Antibody Fv variants against papillomavirus protein E6

The target is protein E6 from Papillomaviridae: MEPVYSIPALCRLCRVTIDRLHLPCLFCHNVLSLGDLYSFMFKDLNVVIRGYRLFACCVNCLLISANYEMQQYYQCTANASTVQCLTRKSLLFLYVRCDVCMKPLSATEKFDCLTKNDEMHLVRSIWRGTCRLCRKK

The starting binder, with heavy (HC) and light (LC) chains each numbered sequentially: VH: EVQLVESGGGLVQPGGSLRLSCAASGYTPRGLGINWVRQAPGKGLEWMGWINTKGGRAIYADSVKGRFTFSLDTSKSTAYLQMNSLRAEDTAVYYCARQEFLEGMAYWGQGTLVTVSS VL: DIQMTQSPSSLSASVGDRVTITCKASQNIEDYLAWYQQKPGKAPKALIYSAKRLRSGVPYRFSGSGSGTDFTLTISSLQPEDFATYYCQQYYIEPYTFGQGTKVEIK

This is the structural model for those sequences.
């Protein structure tokens, strides 16, 4: 029903390059920097429409959102092996986002979770693990 | 504990200027910015706008746009409301309120009275 | 701009009564609705956010419901300290707007 816009789709519709997009953050309303736009695009996030305006999410508010959802919508914790048992799926076929930065985990990052048998969290019905960048921290 | 304290209210003549302060203490990782809300005597609450504490972007209600300016001094943890070209209808108690992520105006100051009268 | 309309504008009730206040938005605001309590001479106090979520320290007799355009604040058993004016407020999109208020008075 409502159109769903990725950053690339929006660039095509408006006939502009990504550096020309002026999207406010949904939460803080600051205009996204170029770095924020790439982060939003790389994390497979879609622009939302409110009151005929388009919004994305800056890196800082996405970090805050990840923490907020962990605290408000936490459901359970399970080791990676247990997650496979509970879902009856290999982690490789499961959609998993990073606990900290919300990046979708790559296949290699899911392998990391399995080999280390990481604790994973179910938050708002989405499984969370740790991406390689946030793991180094 | 998050606390907000407004100051700087008082009596001012029409056409005058006044600067209000909102001193904040306490920290939460989810604070987004400071709203300014006013309440004329015997009336309801009127949102005047807000300023984002992380980028300094201000958004104003139409009733005050062009006359009022929000600013921040992060070194003092203080937000400011500069009011210019004051009118009798600006007489109100002025509140600051901290916007929290997804929670709206979670924390309010006690208010400071501004009276615009000759 | 999104208009917020509260009903009733005032009500009289006795201690122990169940009190219901409604708030209607002129357009869909999802669940971006807050409720505030204000006693005379005092600052507003946040009670409820996200339509239904009770702020820490607020008594459980307060509850919120609704989504979209129609919202309700309920006080299950009115207490002497609950006589105040109540405001709804949308924070879906600027300009943020308040309802006109509902004064709850002792009968």
């Amino acid at each position: 029903m409502e159109p769903v816009y990725s950053i690339p789709a929006l660039c095509r519709l408006c006939r502009v390059t990504i550096d020309r997009l002026h999207l406010p953050c949904l939460f803080c309303h600051n205009v996204l920097s170029l770095g924020d736009l790439y982060s939003f695009m790389f994390k497979d996030l879609n622009v939302v429409i409110r009151g005929y305006r388009l919004f994305a999410c800056c890196v800082n508010c996405l970090l805050i959102s990840a923490n907020y959802e962990m605290q408000q919508y936490y459901q359970c914790t399970a080791n990676a092996s247990t997650v496979q048992c509970l879902t009856r799926k290999s982690l490789l076929f499961l959609y998993v986002r990073c606990d900290v930065c919300m990046k979708p985990l790559s296949a290699t990052e899911k392998f990391d979770c399995l080999t280390k048998n990481d604790e994973m969290h179910l938050v708002r019905s989405i499984w969370r693990g740790t991406c390689r960048l946030c793991r180094k921290k | 504990e998050v606390q907000l304290v407004e100051s700087g209210g008082g009596l001012v003549q029409p056409g005058g200027s006044l600067r209000l302060s909102c001193a904040a203490s306490g920290y939460t990782p989810r604070g987004l910015g400071i709203n300014w809300v006013r309440q004329a005597p015997g009336k309801g609450l009127e949102w005047m706008g807000w300023i984002n504490t992380k980028g300094g972007r201000a958004i104003y209600a139409d009733s005050v746009k062009g006359r009022f300016t929000f600013s921040l001094d992060t070194s003092k943890s203080t937000a400011y409301l500069q009011m210019n070209s004051l009118r009798a209808e600006d007489t109100a108690v002025y509140y600051c309120a901290r916007q929290e992520f997804l929670e709206g105006m979670a924390y309010w100051g006690q208010g400071t009275l501004v009276t615009v009268s000759s | 701009d999104i208009q917020m309309t509260q009903s009733p504008s005032s009500l009289s009730a006795s201690v122990g009564d169940r009190v219901t206040i409604t708030c209607k938005a002129s357009q869909n605001i999802e669940d971006y609705l807050a409720w505030y309590q204000q006693k005379p001479g005092k600052a507003p106090k946040a009670l409820i956010y996200s339509a239904k979520r009770l702020r820490s320290g607020v008594p459980y007799r307060f509850s919120g419901s609704g989504s979209g355009t129609d919202f309700t604040l309920t006080i299950s058993s009115l207490q002497p300290e609950d006589f105040a004016t109540y405001y709804c407020q949308q924070y879906y999109i600027e300009p943020y707007t308040f309802g006109q208020g509902t004064k709850v008075e002792i009968k």

All structures and outcomes here are computed predictions about the binding interface, not measurements.

1. With isoleucine in place of HC Leu102, does predicted binding go down? No, it stays about level, so the starting design remains the reference, the best design so far. Both side chains rest against target Phe27 and Tyr68, which suggests that either medium-sized aliphatic shape suits these rings.

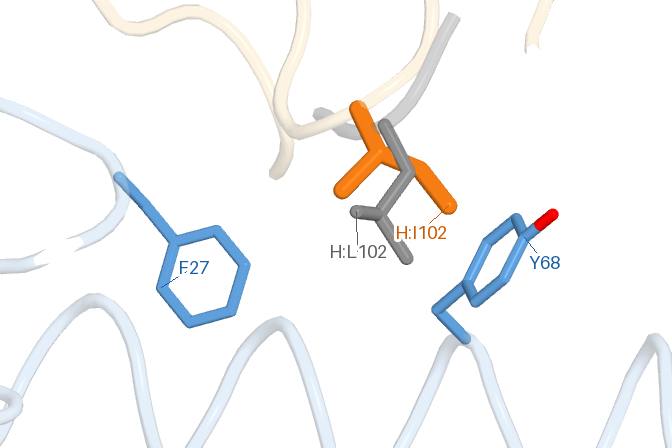
Isoleucine in place of HC Leu102, with the old side chain gray, the new one orange, and target Phe27 and Tyr68 blue. These views use one predicted model apiece and draw its polar contacts as dashes; the text goes by what most predictions agree on, which may be fewer bonds.

2. Is predicted binding stronger or weaker with lysine in place of HC Asn52 and asparagine in place of LC Tyr92? Much weaker. In the reference, Asn52 hydrogen-bonds to target Asn30 and the Cys28 backbone, while Tyr92 lies against target Arg50. The variant cannot be placed reliably, so its contacts are unknown and neither mutation can be singled out.

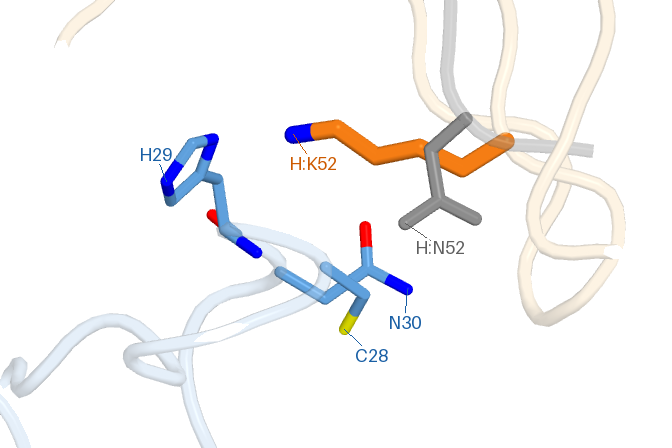
Lysine in place of HC Asn52, with target Cys28, His29 and Asn30.

3. How does a variant with alanine in place of HC Pro29, tyrosine in place of HC Ile59 and arginine in place of LC Tyr96 compare with the reference? Roughly level in predicted binding, so it is not kept. Tyr59 preserves the packing against target His29 and adds a hydrogen bond to its backbone, while the other mutated positions stay peripheral. LC Tyr49 gains a hydrogen bond to target Gln72, but lost LC packing against target Phe55 and His29 may offset the gains.

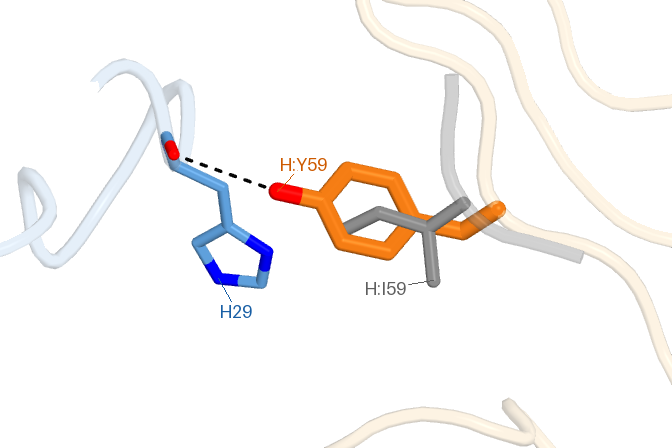
Tyrosine in place of HC Ile59, with target His29.

4. Does histidine in place of LC Tyr92 reduce the binder's predicted hold on the target? Yes, the hold is reduced. Tyr92 packs against target Arg50 and hydrogen-bonds to it through its own backbone. Histidine has the same backbone, so the larger tyrosine ring probably matters, though the variant's position is too uncertain to show how.

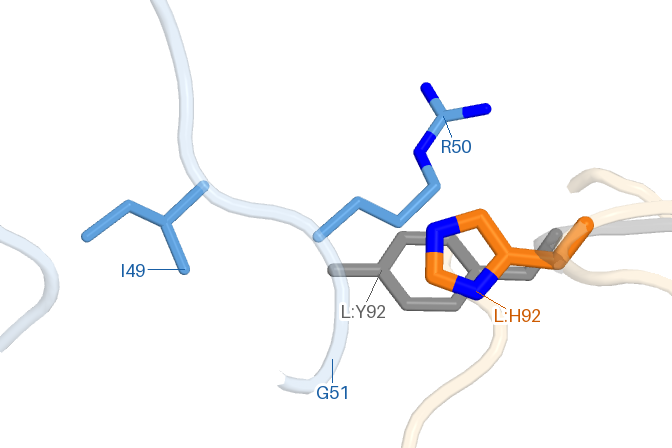
Histidine in place of LC Tyr92, with target Ile49, Arg50 and Gly51.

5. With isoleucine in place of HC Trp50, tryptophan in place of HC Phe101 and glutamine in place of LC Glu94, does predicted binding go down? Yes, sharply, and no dependable arrangement emerges. In the reference, Trp50 covers target Cys28 and His29, Phe101 nestles among target Phe27, Ile64, Ser65 and Tyr68, and Glu94 forms a salt bridge with target Arg53. Reduced packing, crowding or the missing charge could each contribute.

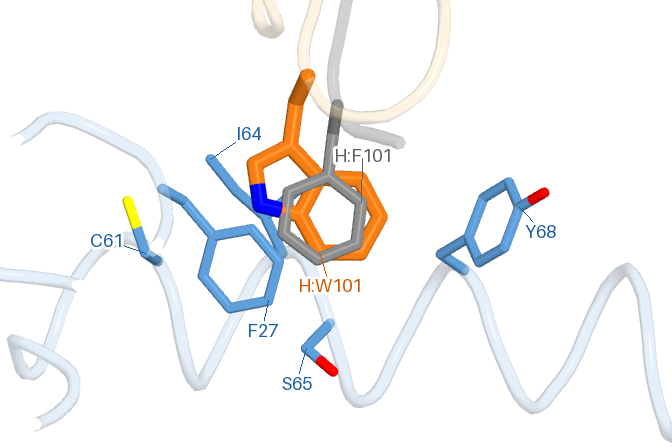
Tryptophan in place of HC Phe101, with target Phe27, Ile64, Ser65 and Tyr68.

6. Is predicted binding stronger or weaker with arginine in place of LC Glu30 and threonine in place of LC Tyr92? Far weaker. Glu30 only grazes target Arg50, whereas Tyr92 packs against it. Adding positive charge nearby while removing the ring plausibly suits Arg50 poorly, but the new contacts are unresolved.

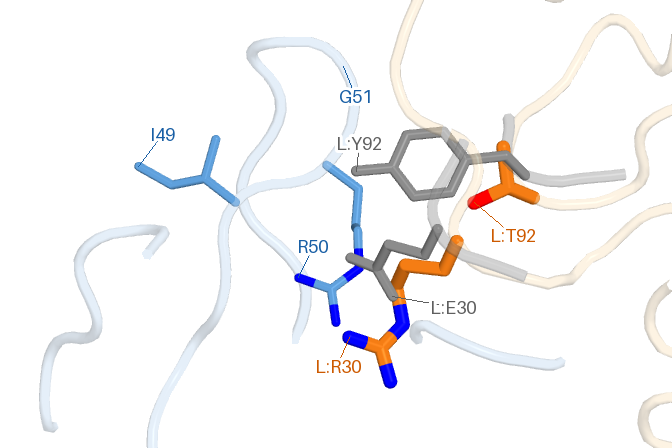
Arginine in place of LC Glu30 and threonine in place of LC Tyr92, with target Ile49, Arg50 and Gly51.

7. How does a variant with glycine in place of HC Asn52, glutamine in place of LC Glu30 and arginine in place of LC Tyr32 stack up? About level in predicted binding, and the reference stands. Gly52 gives up the hydrogen bonds to target Cys28 and Asn30. Beside target Arg50, Gln30 stays marginal and Arg32 trades packing and a hydrogen bond for a like charge. New hydrogen bonds from HC Lys54 to target Asn30 and Asn60 may compensate.

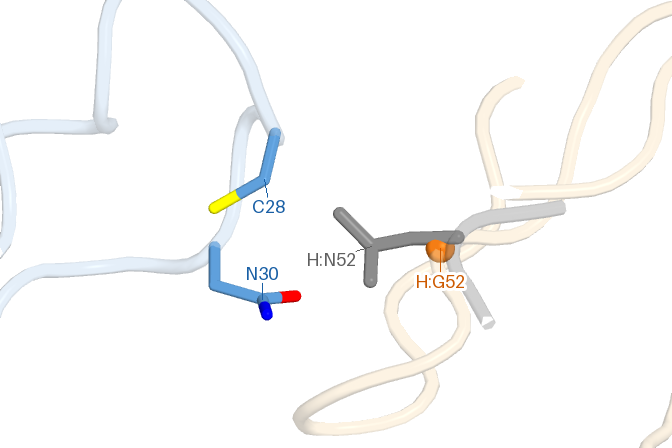
Glycine in place of HC Asn52, with target Cys28 and Asn30.

8. Do methionine in place of HC Glu103 and serine in place of LC Arg53 reduce the predicted hold? Yes, greatly. Glu103 only brushes target Tyr68, while LC Arg53 packs against and hydrogen-bonds to target Tyr73. Serine may be too short to reach, but without a trustworthy model of the complex the cause stays open.

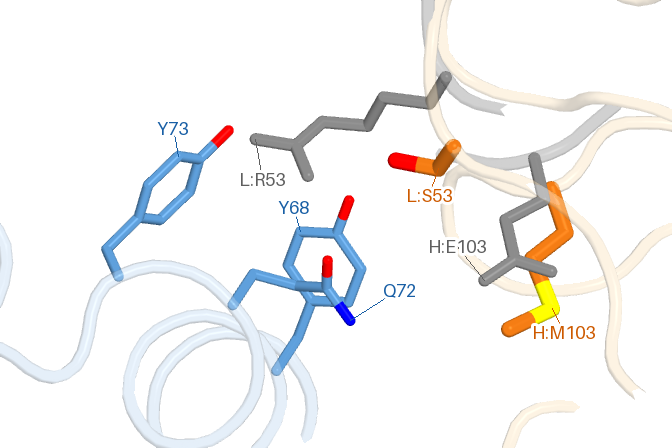
Methionine in place of HC Glu103 and serine in place of LC Arg53, with target Tyr68, Gln72 and Tyr73.

9. With tryptophan in place of HC Leu102 and tyrosine in place of LC Arg53, does predicted binding go down? Yes, it drops. The original side chains meet target Phe27, Tyr68 and Tyr73. Bulky rings may fit badly among these aromatics, although where they would settle is unclear.

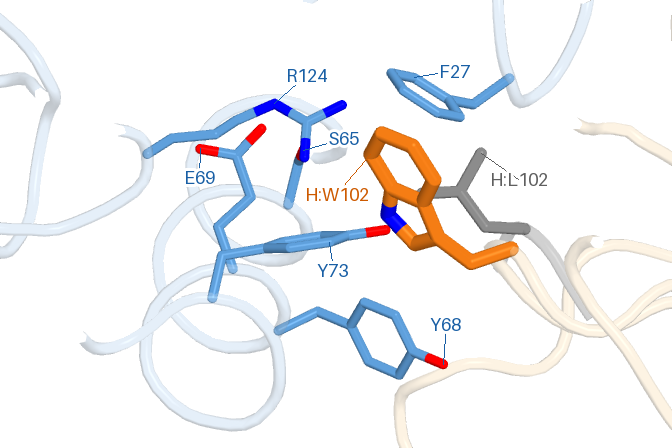
Tryptophan in place of HC Leu102, with target Phe27, Tyr68 and Tyr73.

10. Is predicted binding stronger or weaker with serine in place of HC Arg30, glycine in place of HC Phe101 and aspartate in place of LC Glu30? Much weaker, with no reliable placement. Glu30 is peripheral in the reference, but Arg30 and Phe101 both cover Ile64 and Tyr68 on the target helix, and Arg30 hydrogen-bonds to target Asn67 and Gln71. Shrinking both probably leaves that surface uncovered.

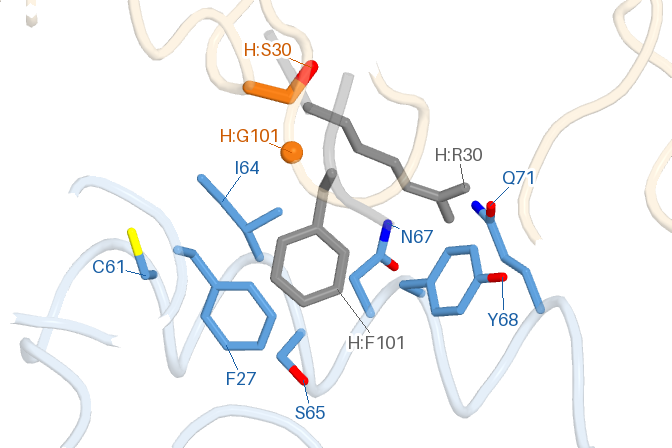
Serine in place of HC Arg30 and glycine in place of HC Phe101, with target Phe27, Ile64, Asn67, Tyr68 and Gln71.

11. How does a variant with isoleucine in place of each of HC Asn52, Arg57 and Leu102 compare with the reference? Roughly even in predicted binding, so nothing carries forward. Ile52 and Ile57 exchange hydrogen bonds for packing along the target loop from Cys28 to Asn30, and Ile102 keeps leucine's partners. HC Trp50 loses contact with that loop while LC Glu30 gains a salt bridge to target Arg50, so the changes may cancel.

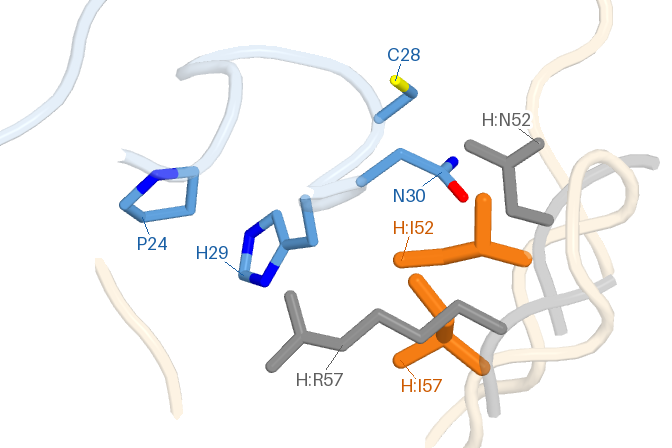
Isoleucine in place of HC Asn52 and HC Arg57, with target Cys28, His29 and Asn30.

12. Do tyrosine in place of HC Arg30 and leucine in place of LC Tyr32 reduce the predicted hold? No, it becomes firmer, and this variant is the new reference. Tyr30 retains arginine's packing against target Ile64 and Tyr68 and its hydrogen bond to Asn67, but not the one to Gln71. Leu32 largely lets go of target Arg50, which forms a salt bridge with LC Glu30. An aromatic ring may suit the helix better, but other contacts also shift and neither mutation is tested alone.

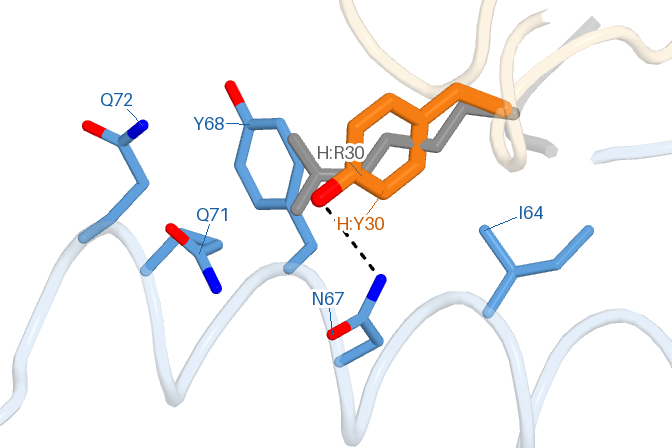
Tyrosine in place of HC Arg30, with target Ile64, Asn67, Tyr68 and Gln71.

13. With threonine in place of HC Arg57, does predicted binding go down? No, it goes up, and the mutation joins the reference. By this stage Arg57 only leans on target Asn30, whereas Thr57 hydrogen-bonds to it and packs against target His29. A short side chain offering both a hydroxyl and a methyl group appears to match this polar loop.

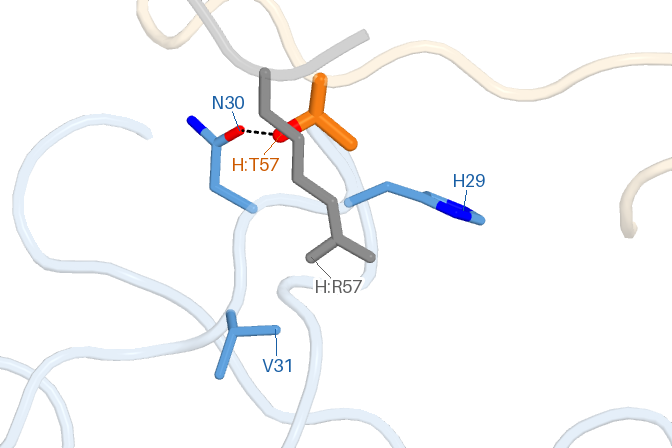
Threonine in place of HC Arg57, with target His29, Asn30 and Val31.

14. Is predicted binding stronger or weaker with asparagine in place of HC Tyr30 and arginine in place of HC Leu102? Weaker. Asn30 on the HC touches target Ile64 but loses tyrosine's contacts with Asn67 and Tyr68. Arg102 keeps target Tyr68 but leaves Phe27, and HC Glu103 loses a hydrogen bond to Tyr68. Thinner coverage of these target rings is a likely cause.

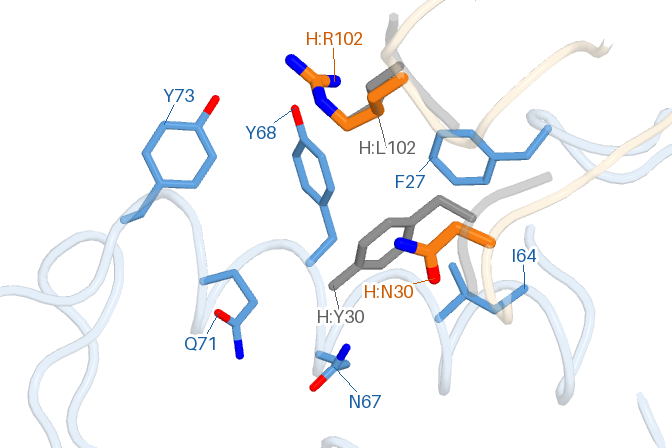
Asparagine in place of HC Tyr30 and arginine in place of HC Leu102, with target Phe27, Ile64, Asn67 and Tyr68.

15. How does a variant with phenylalanine in place of HC Tyr30, glycine in place of HC Leu32 and isoleucine in place of LC Tyr92 stack up? Far behind the reference in predicted binding. It removes the hydroxyl of a residue bonded to target Asn67, the side chain against target Phe27 and the ring against target Arg50. Any of these could matter, and the modelled complex is too uncertain to separate them.

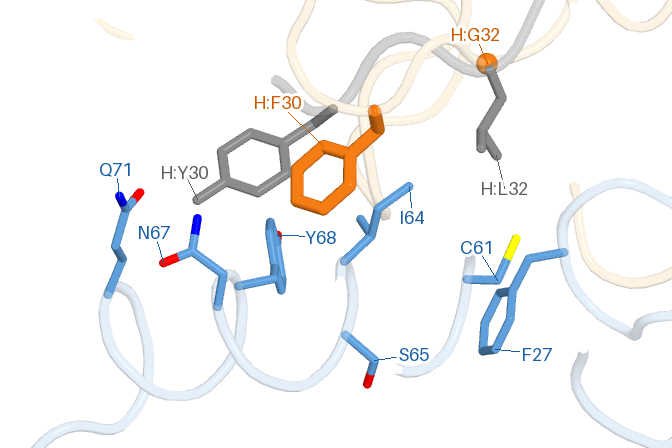
Phenylalanine in place of HC Tyr30 and glycine in place of HC Leu32, overlaid on the reference's pose, with target Phe27, Ile64, Asn67 and Tyr68.

16. Do serine in place of HC Asn52, tyrosine in place of HC Phe101 and threonine in place of LC Glu94 reduce the predicted hold? No, it becomes firmer, and all three are kept. Ser52 retains the hydrogen bond to the target Cys28 backbone but not to Asn30, and Tyr101 keeps phenylalanine's partners. Thr94 preserves a backbone hydrogen bond to target Arg53 but releases His29, which now meets HC Trp50 and hydrogen-bonds to LC Tyr96. That rearrangement may help, though the contacts do not clearly explain the gain.

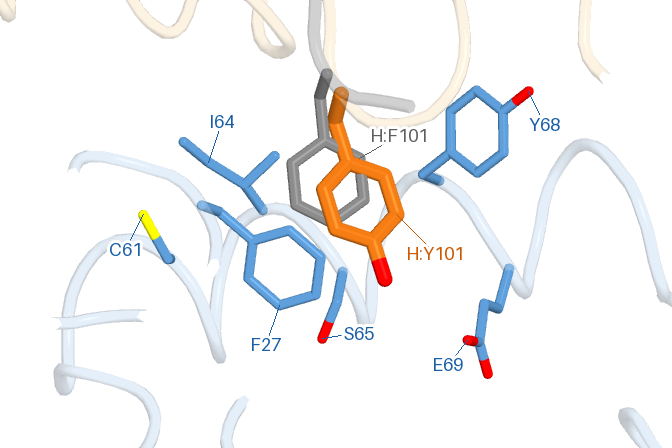
Tyrosine in place of HC Phe101, with target Phe27, Ile64, Ser65 and Tyr68.

The best design combines HC Tyr30, Ser52, Thr57 and Tyr101 with LC Leu32 and Thr94, and is predicted to bind far better than the start: VH: EVQLVESGGGLVQPGGSLRLSCAASGYTPYGLGINWVRQAPGKGLEWMGWISTKGGTAIYADSVKGRFTFSLDTSKSTAYLQMNSLRAEDTAVYYCARQEYLEGMAYWGQGTLVTVSS VL: DIQMTQSPSSLSASVGDRVTITCKASQNIEDLLAWYQQKPGKAPKALIYSAKRLRSGVPYRFSGSGSGTDFTLTISSLQPEDFATYYCQQYYITPYTFGQGTKVEIK

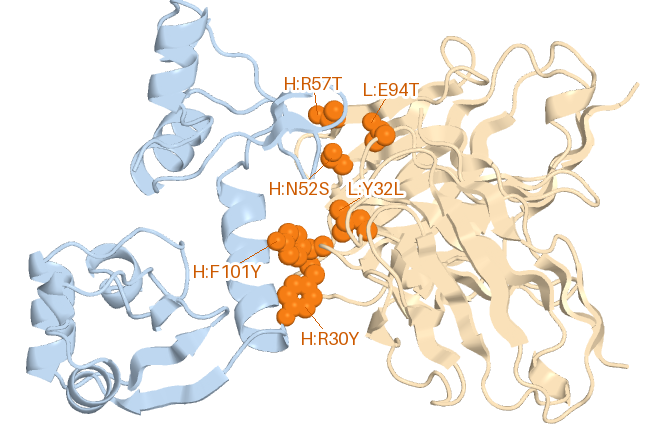
The whole final complex, with the target pale blue, the binder pale orange and side chains that differ from the start as orange spheres.

Around target Phe27, Ile64 and Tyr68, the predictions favor aromatic rings at HC 30 and 101, both tyrosine in the best design, with leucine or isoleucine at HC 102 and leucine retained at HC 32. Along the target loop from Cys28 to Asn30, they favor a compact hydrogen-bonding threonine at HC 57, with HC Trp50 supplying packing and HC 52 appearing fairly tolerant. On the LC, they favor Tyr92 against target Arg50, with LC Glu30 supplying the opposite charge and LC Arg53 reaching target Tyr73.

They argue against replacing LC Tyr92. Less certainly, because the mutations come in groups, they disfavor glycine or tryptophan at HC 101, tryptophan or arginine at HC 102, small polar residues at HC 30, and giving up HC Leu32, HC Trp50 or LC Arg53.